# Fitting a small binder to a helical face: a residue-by-residue workshop

The surface in question is a broad, mostly greasy face built from several helices, with a strand edge along one side and charged residues around the rim. It belongs to the ZSWIM1/3 RNaseH-like domain-containing protein from Clupeocephala, a large group of bony fishes. The binder is a 93-residue miniprotein that lays one long helix across this face.

Structures and binding effects here are all computed: a structure prediction model supplies the complexes and scores their interfaces, and nothing is measured.

Target sequence: MMRKKHFNCRDSQSVHTLLNGKHQEHVLFYQPYTSDQELMIVLQTPVMKSNMENYAKQLVFVDTTHCVNQYSFPLFTLVVRDDHGRGVPVAYAIVSNESQKTLETVLGIVCEHFPTSPRAFMVDKDFAEINALQKVFPESAILLCWYHVLQAVNRWLSKSESGVHGLSNTQKRNEIISFFGKLKACTSEEDFKATSAEFCQTFKQNPYWPHVV

Starting binder sequence: SLTAEELQADSISVTEALQRAASSDDPSRFLLFLLIVGLQQYALSQGSTVVGRRFERDDDGDLVAIILTRDDESDDVRIYRFTADGLESAERV

Co-folded model of the target and the binder:
Amino acid sequence: MMRKKHFNCRDSQSVHTLLNGKHQEHVLFYQPYTSDQELMIVLQTPVMKSNMENYAKQLVFVDTTHCVNQYSFPLFTLVVRDDHGRGVPVAYAIVSNESQKTLETVLGIVCEHFPTSPRAFMVDKDFAEINALQKVFPESAILLCWYHVLQAVNRWLSKSESGVHGLSNTQKRNEIISFFGKLKACTSEEDFKATSAEFCQTFKQNPYWPHVV
Amino acid sequence: SLTAEELQADSISVTEALQRAASSDDPSRFLLFLLIVGLQQYALSQGSTVVGRRFERDDDGDLVAIILTRDDESDDVRIYRFTADGLESAERV
Repeated sequence: MMRKKHFNCRDSQSVHTLLNGKHQEHVLFYQPYTSDQELMIVLQTPVMKSNMENYAKQLVFVDTTHCVNQYSFPLFTLVVRDDHGRGVPVAYAIVSNESQKTLETVLGIVCEHFPTSPRAFMVDKDFAEINALQKVFPESAILLCWYHVLQAVNRWLSKSESGVHGLSNTQKRNEIISFFGKLKACTSEEDFKATSAEFCQTFKQNPYWPHVV
Repeated sequence: SLTAEELQADSISVTEALQRAASSDDPSRFLLFLLIVGLQQYALSQGSTVVGRRFERDDDGDLVAIILTRDDESDDVRIYRFTADGLESAERV
């Protein structure tokens, strides 16, 4: 087993070593991994606390790093945009499973450190994450991550049900994705209204739209 | 009419919401879903946040999407109505 790379959450012994070292003072919550309980670690440095106090009022992104190996623990990163539009962390959570109850616990710890609840969270995760956020932050809206919407749309357009699957339809799929991006780029309500009408007209000429047979 | 489960679809994973929309007997649901996400991004760029989403049917039985946004600074609420032809109306509450 290689232990000389950058430290991550792949090994419970590695996590134990991290907690006993330099980062111990930044631990907001620690529940050790045992046969009877899940691992839960919540971390926040003074810089992350400052980022949360300064930039977390409007929108918080929840990023999840998954490891497929049974000894790798998911890392949740809560991220905000700073004054320069850069993503900066406000908290980390490391867990041994992603059940709704586990996420409620770690998000509950993080919630105690928000000066006010964010207006919205941007997520792409399934029910457990969404439901935990809704329970812990009931006043916050849940928004769908645009990047993951585009990925899901592209995956769906590649299926036979779409009517535009396969290599011969690659340009058609790219046109749909590109035109969908035009909606995102609108700068006024009048522009959005006009662009939405054009998108709908173009979309209906697509083989996906129901055919009168 | 929309079910409680269909209204909750906007609160679940993007992939599942798209699959439910795409497998509907009414393919305008998929188009409306894309318009809803487009509005979400537009609203964010204008300093507003989507706070409500739902489908309903109009008097002709055609599917309509209703979206509420709230301005991040003023808390003003707007209601957007989408049909399969695009944005139909935008009104202050």

In the starting model, helix 3 of the binder does most of the covering. Its Leu31, Leu34 and Leu35 sit on the target's Phe199, with Phe180, Cys200 and Phe203 close by. Around the edge, the binder's Asp75, Arg78 and Asp85 form salt bridges with the target's Arg119, Glu189 and Lys204. Each round below tests one swap, or several together, against the baseline, meaning the best design so far.

## Helix 3 over Trp156, Phe192 and Phe199

Does Phe30→Met + Leu39→Phe weaken binding? No, it is predicted to strengthen it, and the pair becomes the new baseline. Met30 still packs against the target's Trp156 and Phe203, as Phe30 did, and Phe39 stays on Phe192, where Leu39 was. Both swaps keep a nonpolar side chain on a nonpolar partner, which probably helps them fit. They arrive together, so neither can claim the gain.

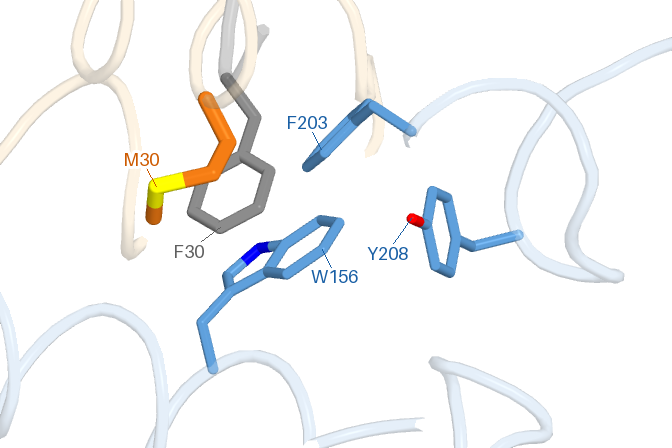
Phe30→Met in close-up, with the old side chain in gray, the new one in orange and the target's Trp156, Phe203 and Tyr208 in blue. The close-ups each come from a single predicted structure, whose polar contacts are dashed; some don't hold up in repeat predictions, and the text doesn't count them.

We are trying to decide which designs to keep, so may I ask whether the Val14→Phe + Thr15→Val + Leu31→Tyr variant should bind the target worse than the baseline? Yes, far worse by prediction, so the baseline stands. Leu31 packs on the target's Phe199, Cys200, Phe203, Lys204 and Trp209. Tyr31 keeps only Trp209 from that set, adding Trp156 and a side-chain hydrogen bond to the backbone of Ser162. Phe14 holds Leu144 but loses Leu143, while Val15 keeps Phe127 and adds Ile130. The lost greasy contacts at 31 may matter most, though the round cannot prove it.

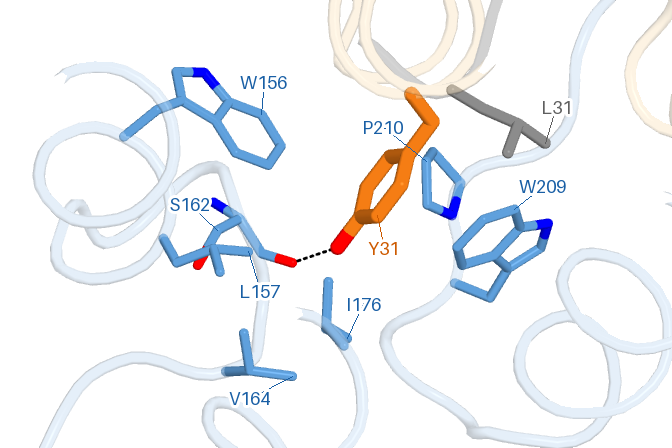
Leu31→Tyr in close-up, with the target's Trp156, Leu157, Ser162, Val164, Ile176, Trp209 and Pro210.

Please excuse the basic question, but what does Leu34→Arg + Gln40→Met + Asp72→Phe do to affinity for the target? It reduces it greatly, according to the model, and the baseline is kept. Leu34 packs on the target's Val153, Phe180, Phe199 and Phe203. Arg34 gives up the first two, touches Val213 and hydrogen-bonds to the backbone of Trp209 and Val212. Met40 loses Gln40's contacts with Leu143 and Leu144, whereas Phe72 stays on Gln58 and adds Arg119 and Ala120. A likely cost is placing a charge in a nonpolar patch, but the three swaps are not separated.

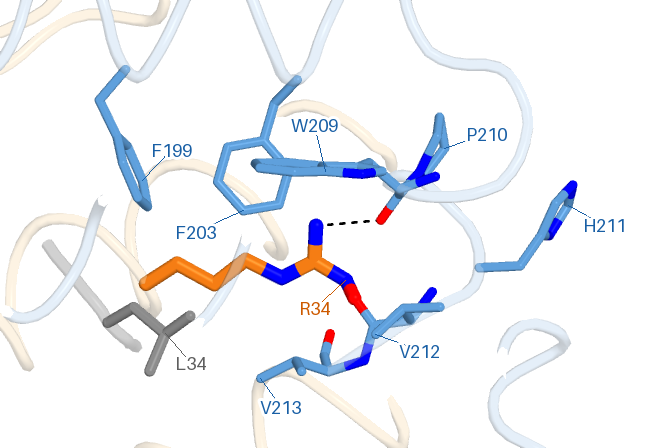
Leu34→Arg in close-up, with the target's Phe199, Phe203, Trp209, Pro210, His211, Val212 and Val213.

## From the strand edge back along helix 3

I hope you don't mind my asking, but does Leu44→Ile reduce how well the binder holds onto the target? Yes, the predicted hold is reduced, and Leu44 stays. Leu44 packs on the target's Leu59 and Leu143; Ile44 keeps Leu143 only. Nearby, the binder's Gln40 also loses its hydrogen bond to the backbone of Leu144. The two side chains are equally greasy, so the difference probably lies in their shape.

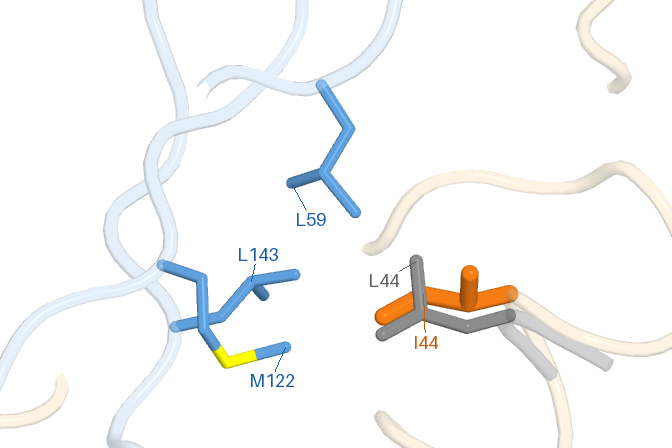
Leu44→Ile in close-up, with the target's Leu59, Met122 and Leu143.

Predict the direction in which Phe39→Ala shifts affinity for the target. Downward; affinity likely drops, and Phe39 remains in the baseline. Both side chains touch the target's Phe192, but alanine is much smaller and has no ring, so it presumably covers less of that residue. Some contacts shift elsewhere too: the binder's Pro27 leaves Trp156 and its Leu44 leaves Leu59. This round tests position 39 alone, and it favors phenylalanine over alanine there.

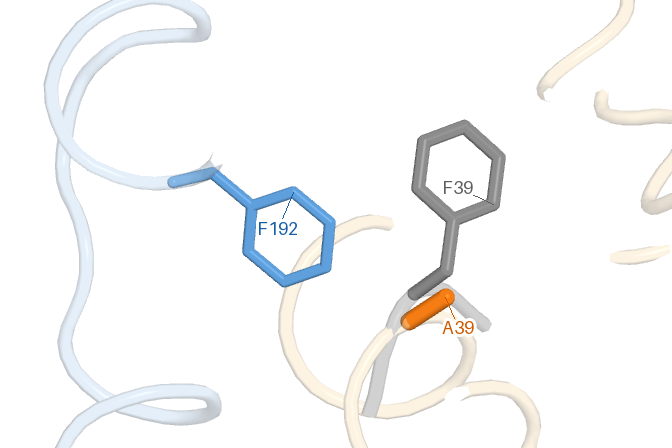
Phe39→Ala in close-up, with the target's Phe192.

Does Met30→Ala weaken binding? Yes, the model expects it to, so Met30 is retained. Met30 spans the target's Trp156 and Phe203, while Ala30 reaches only Trp156. The simplest inference is that the shorter side chain leaves part of the greasy surface uncovered. The binder's Glu16 and Leu18 pick up contacts with Phe127 and Trp156, evidently without making up the difference.

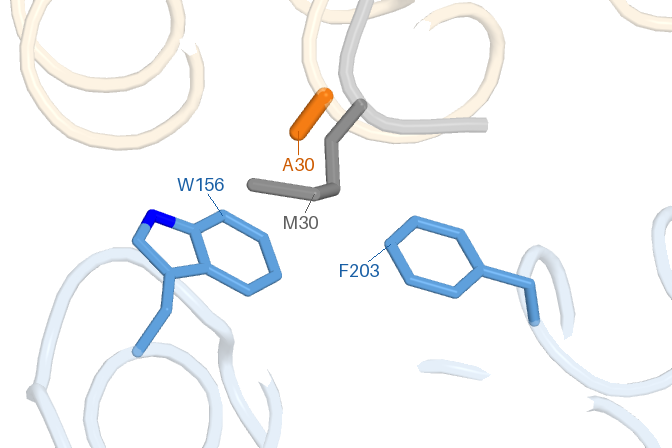
Met30→Ala in close-up, with the target's Trp156 and Phe203.

We still have designs to choose between, so may I ask whether the Leu34→Met variant should bind the target worse than the baseline? No, it should bind better, by prediction, and Met34 is carried forward. Leu34 and Met34 pack on the same four target residues: Val153, Phe180, Phe199 and Phe203. Elsewhere, the binder's Val37 gains Trp146 and its Leu44 loses Leu59. The contacts therefore do not really explain the improvement; all they show is that methionine is another nonpolar side chain that suits this spot.

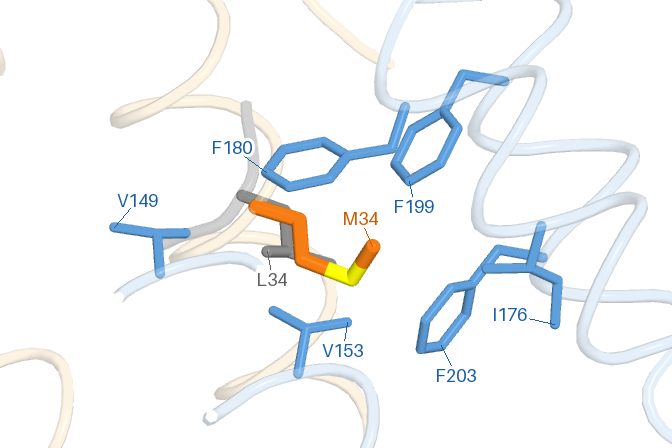
Leu34→Met in close-up, with the target's Val149, Val153, Ile176, Phe180, Phe199 and Phe203.

## Around the rim: Arg155, Glu189 and Glu161

Another basic question, if I may: what does Ala22→Glu do to affinity for the target? It leaves it alone, as far as the model can tell, so Ala22 stays. Ala22 only grazes the target's Trp156 and Lys159. Glu22 forms a salt bridge with Arg155, a sensible pairing of opposite charges. Meanwhile the binder's Pro27 loses contact with Pro210. A new salt bridge, then, need not bring a predicted net gain.

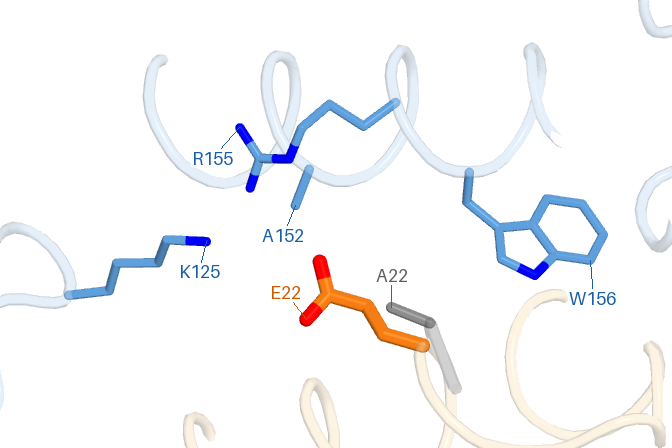
Ala22→Glu in close-up, with the target's Lys125, Ala152, Arg155 and Trp156.

Would you mind my asking whether Ser13→Thr + Ala90→Ser reduces how well the binder holds onto the target? No, the predicted hold is unaffected, and the baseline does not change. Ser13 has no lasting partner on the target, and Thr13 merely brushes Gln134. Ala90 lies lightly against Glu189, to which Ser90 forms a hydrogen bond. The binder's Met30, however, loses Phe203. Small polar additions at the margin probably count for little here.

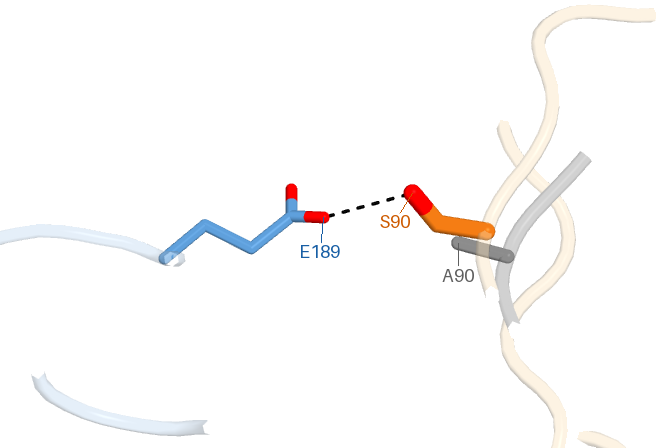
Ala90→Ser in close-up, with the target's Glu189.

Predict the direction in which Pro27→Tyr + Asp85→Glu shifts affinity for the target. Downward; affinity likely drops, and both original residues stay. Tyr27 keeps Pro27's contacts with the target's Trp156 and Trp209, loses Pro210, and gains Ser162 plus side-chain hydrogen bonds to the backbone of Glu161 and Ser162. Glu85 preserves the salt bridge with Lys204. But the binder's Asp25 now sits near Glu161, a like charge, while Met30 loses Phe203 and Leu31 loses Trp209. Those side effects may outweigh the new bonds, though the two swaps are not tested apart.

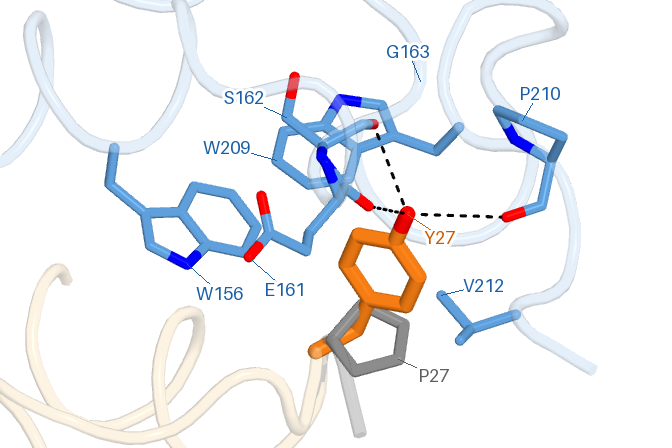
Pro27→Tyr in close-up, with the target's Trp156, Glu161, Ser162, Gly163, Trp209, Pro210 and Val212.

## Helix 2 beside Phe127 and Leu144

Does Val14→Ser + Thr15→Ala + Gln40→Glu weaken binding? No, it is predicted to strengthen it, and all three swaps enter the baseline. Ser14 still touches the target's Leu144 but gives up Leu143. Ala15 stays on Phe127 and adds Lys125. Glu40 only skims Leu143 and Leu144, where Gln40 packed on Leu143. The binder's Leu18 gains Leu144, and Pro27 loses Pro210. These mixed changes do not account for the gain, nor do they show which swap brings it.

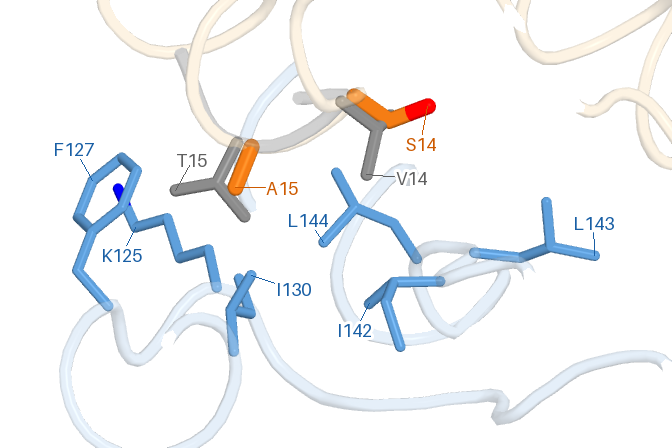
Thr15→Ala and Val14→Ser in close-up, with the target's Lys125, Phe127, Ile130, Ile142, Leu143 and Leu144.

## Helix 3 between Phe180, Phe199 and Glu189

With designs still to sort, may I ask whether the Gly38→Ala + Val77→Glu variant should bind the target worse than the baseline? No, about the same, by prediction, so neither swap is adopted. Gly38 lies lightly along the target's Trp146, Phe180, Leu183, Lys184 and Phe192; Ala38 packs more fully on all but Lys184. Residue 77 has no steady contact before or after. The binder's Gln41 gains a hydrogen bond to the backbone of Leu144, but Tyr80 loses its bond to Glu189. Gains and losses may simply cancel.

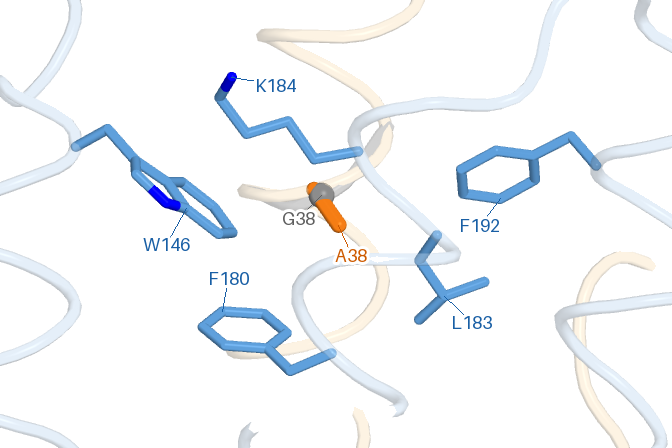
Gly38→Ala in close-up, with the target's Trp146, Phe180, Leu183, Lys184 and Phe192.

Forgive another simple question, but what does Leu18→Phe + Pro27→Glu + Met34→Arg do to affinity for the target? It reduces it greatly, the model predicts, and the baseline holds. In that baseline, Leu18 packs on the target's Leu144 and Ala152, Pro27 on Trp156, Trp209 and Val212, and Met34 on Val153, Phe180, Phe199 and Phe203. For the variant, the model cannot settle on a reliable placement, so there are no new contacts to read. Charges at 27 and 34, facing mostly nonpolar residues, are a plausible cause, but the swaps come as a set.

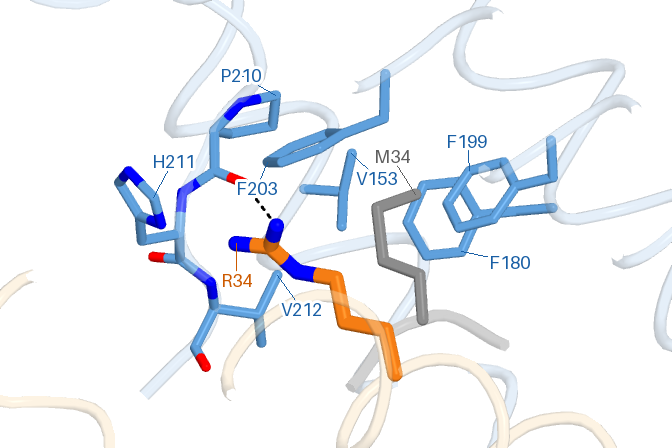
Met34→Arg in close-up, with the target's Val153, Phe180, Phe199, Phe203, Pro210, His211 and Val212.

May I also ask whether Leu31→Tyr + Tyr42→Val + Asp85→Phe reduces how well the binder holds onto the target? Yes, the predicted hold is greatly reduced, and the baseline stays put. Again the variant has no trustworthy placement. What it puts at risk is clear: Leu31's packing on the target's Phe199, Cys200, Phe203 and Trp209; Tyr42's packing on Cys186, Ser188 and Phe192, with hydrogen bonds to the backbone of Ser188 and Glu189; and Asp85's salt bridge with Lys204. Valine's side chain cannot hydrogen-bond and phenylalanine carries no charge, so both probably contribute, in unknown shares.

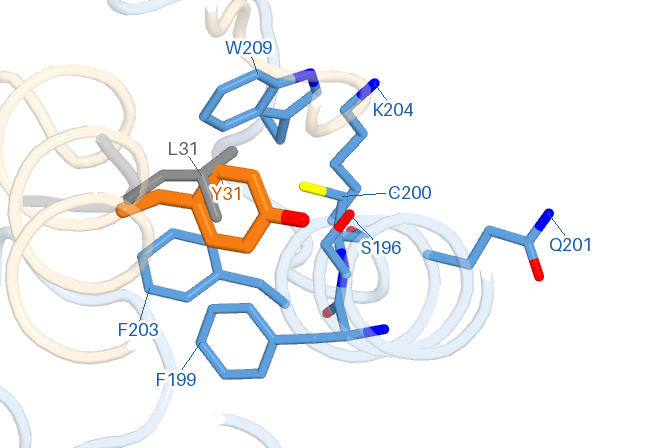
Leu31→Tyr, laid onto the earlier design's pose, with the target's Ser196, Phe199, Cys200, Gln201, Phe203, Lys204 and Trp209.

Predict the direction in which Gly38→Ala, by itself, shifts affinity for the target. Neither direction; affinity is likely unchanged, and Gly38 stays. Ala38 packs on the target's Trp146, Phe180 and Leu183, which glycine only grazes. The binder's Gln41 again gains a hydrogen bond to the backbone of Leu144, and Tyr80 again loses the one to Glu189. One added methyl group seems too small a change to tip the balance.

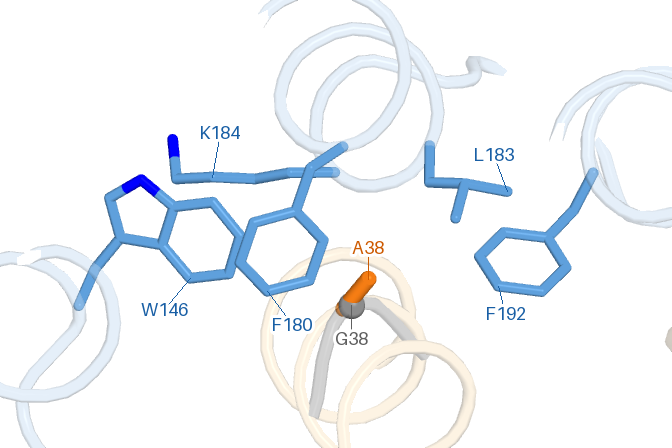
Gly38→Ala as a single swap in close-up, with the target's Trp146, Phe180, Leu183, Lys184 and Phe192.

## The loop near Gln58 and Arg119

Does Asp72→Asn weaken binding? No, predicted binding looks unaffected, and Asp72 is kept. Asp72 packs on the target's Gln58. Asn72 loses that contact, but its backbone hydrogen-bonds to Arg119. The swap removes a negative charge near a positive residue, yet the model shows no net cost, perhaps because one contact replaces the other.

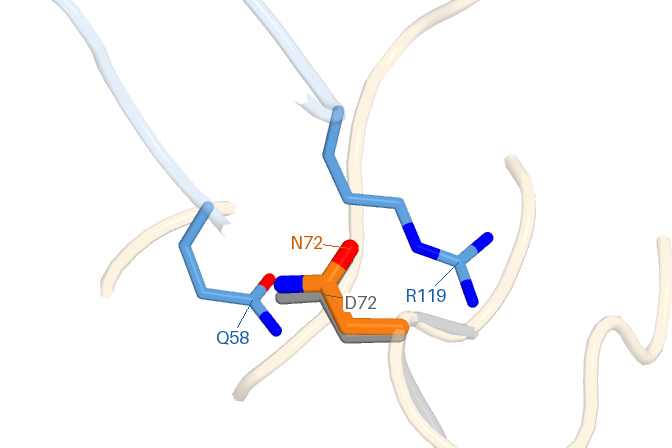
Asp72→Asn in close-up, with the target's Gln58 and Arg119.

## The design that comes out ahead

The best design is the baseline set by Val14→Ser + Thr15→Ala + Gln40→Glu, which also carries Phe30→Met, Leu39→Phe and Leu34→Met. It is predicted to bind far better than the starting design, with a confidently modelled interface.

Final binder sequence: SLTAEELQADSISSAEALQRAASSDDPSRMLLFMLIVGFEQYALSQGSTVVGRRFERDDDGDLVAIILTRDDESDDVRIYRFTADGLESAERV

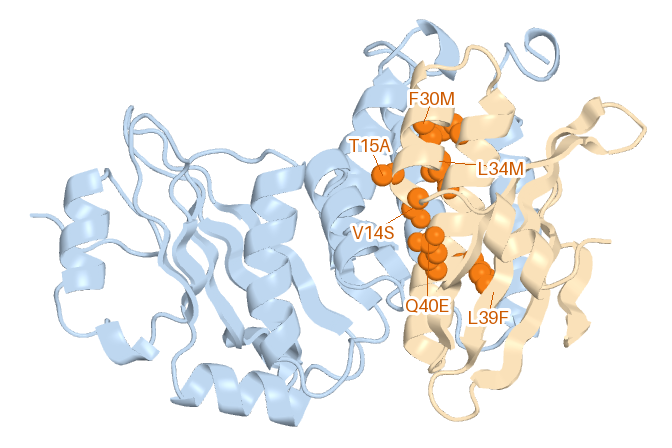
The whole final complex, with the target in pale blue, the binder in pale orange and the side chains that differ from the start as orange spheres.

## What this target wants from a binder

The predictions favor a long helix with a nonpolar face. Position 30 wants a side chain long enough to reach both Trp156 and Phe203 of the target: methionine beats alanine in a direct test. Position 34, among Val153, Phe180, Phe199 and Phe203, favors methionine over leucine. Position 39 favors phenylalanine over alanine against Phe192, and position 44 favors leucine over isoleucine near Leu59 and Leu143.

Other lessons are less certain. Arginine at 34 and tyrosine at 31 each appear in two strongly unfavorable rounds, always with other swaps, so keeping charge out of the first site and leucine at the second is prudent rather than proven. Proline at 27 is likewise the safer choice, since tyrosine and glutamate there both come with losses. Serine at 14, alanine at 15 and glutamate at 40 work as a set, with no credit assigned to any one.

At the rim, it seems wise to keep Tyr42 near Ser188 and Glu189, and an acidic residue at 85 facing Lys204, although neither is tested alone. Extra polar contacts deserve modest hopes: the salt bridge from Glu22 brings no predicted gain. Positions 38 and 72 tolerate the small changes tried, alanine and asparagine. Overall, the predictions favor covering the greasy center well before decorating the edge.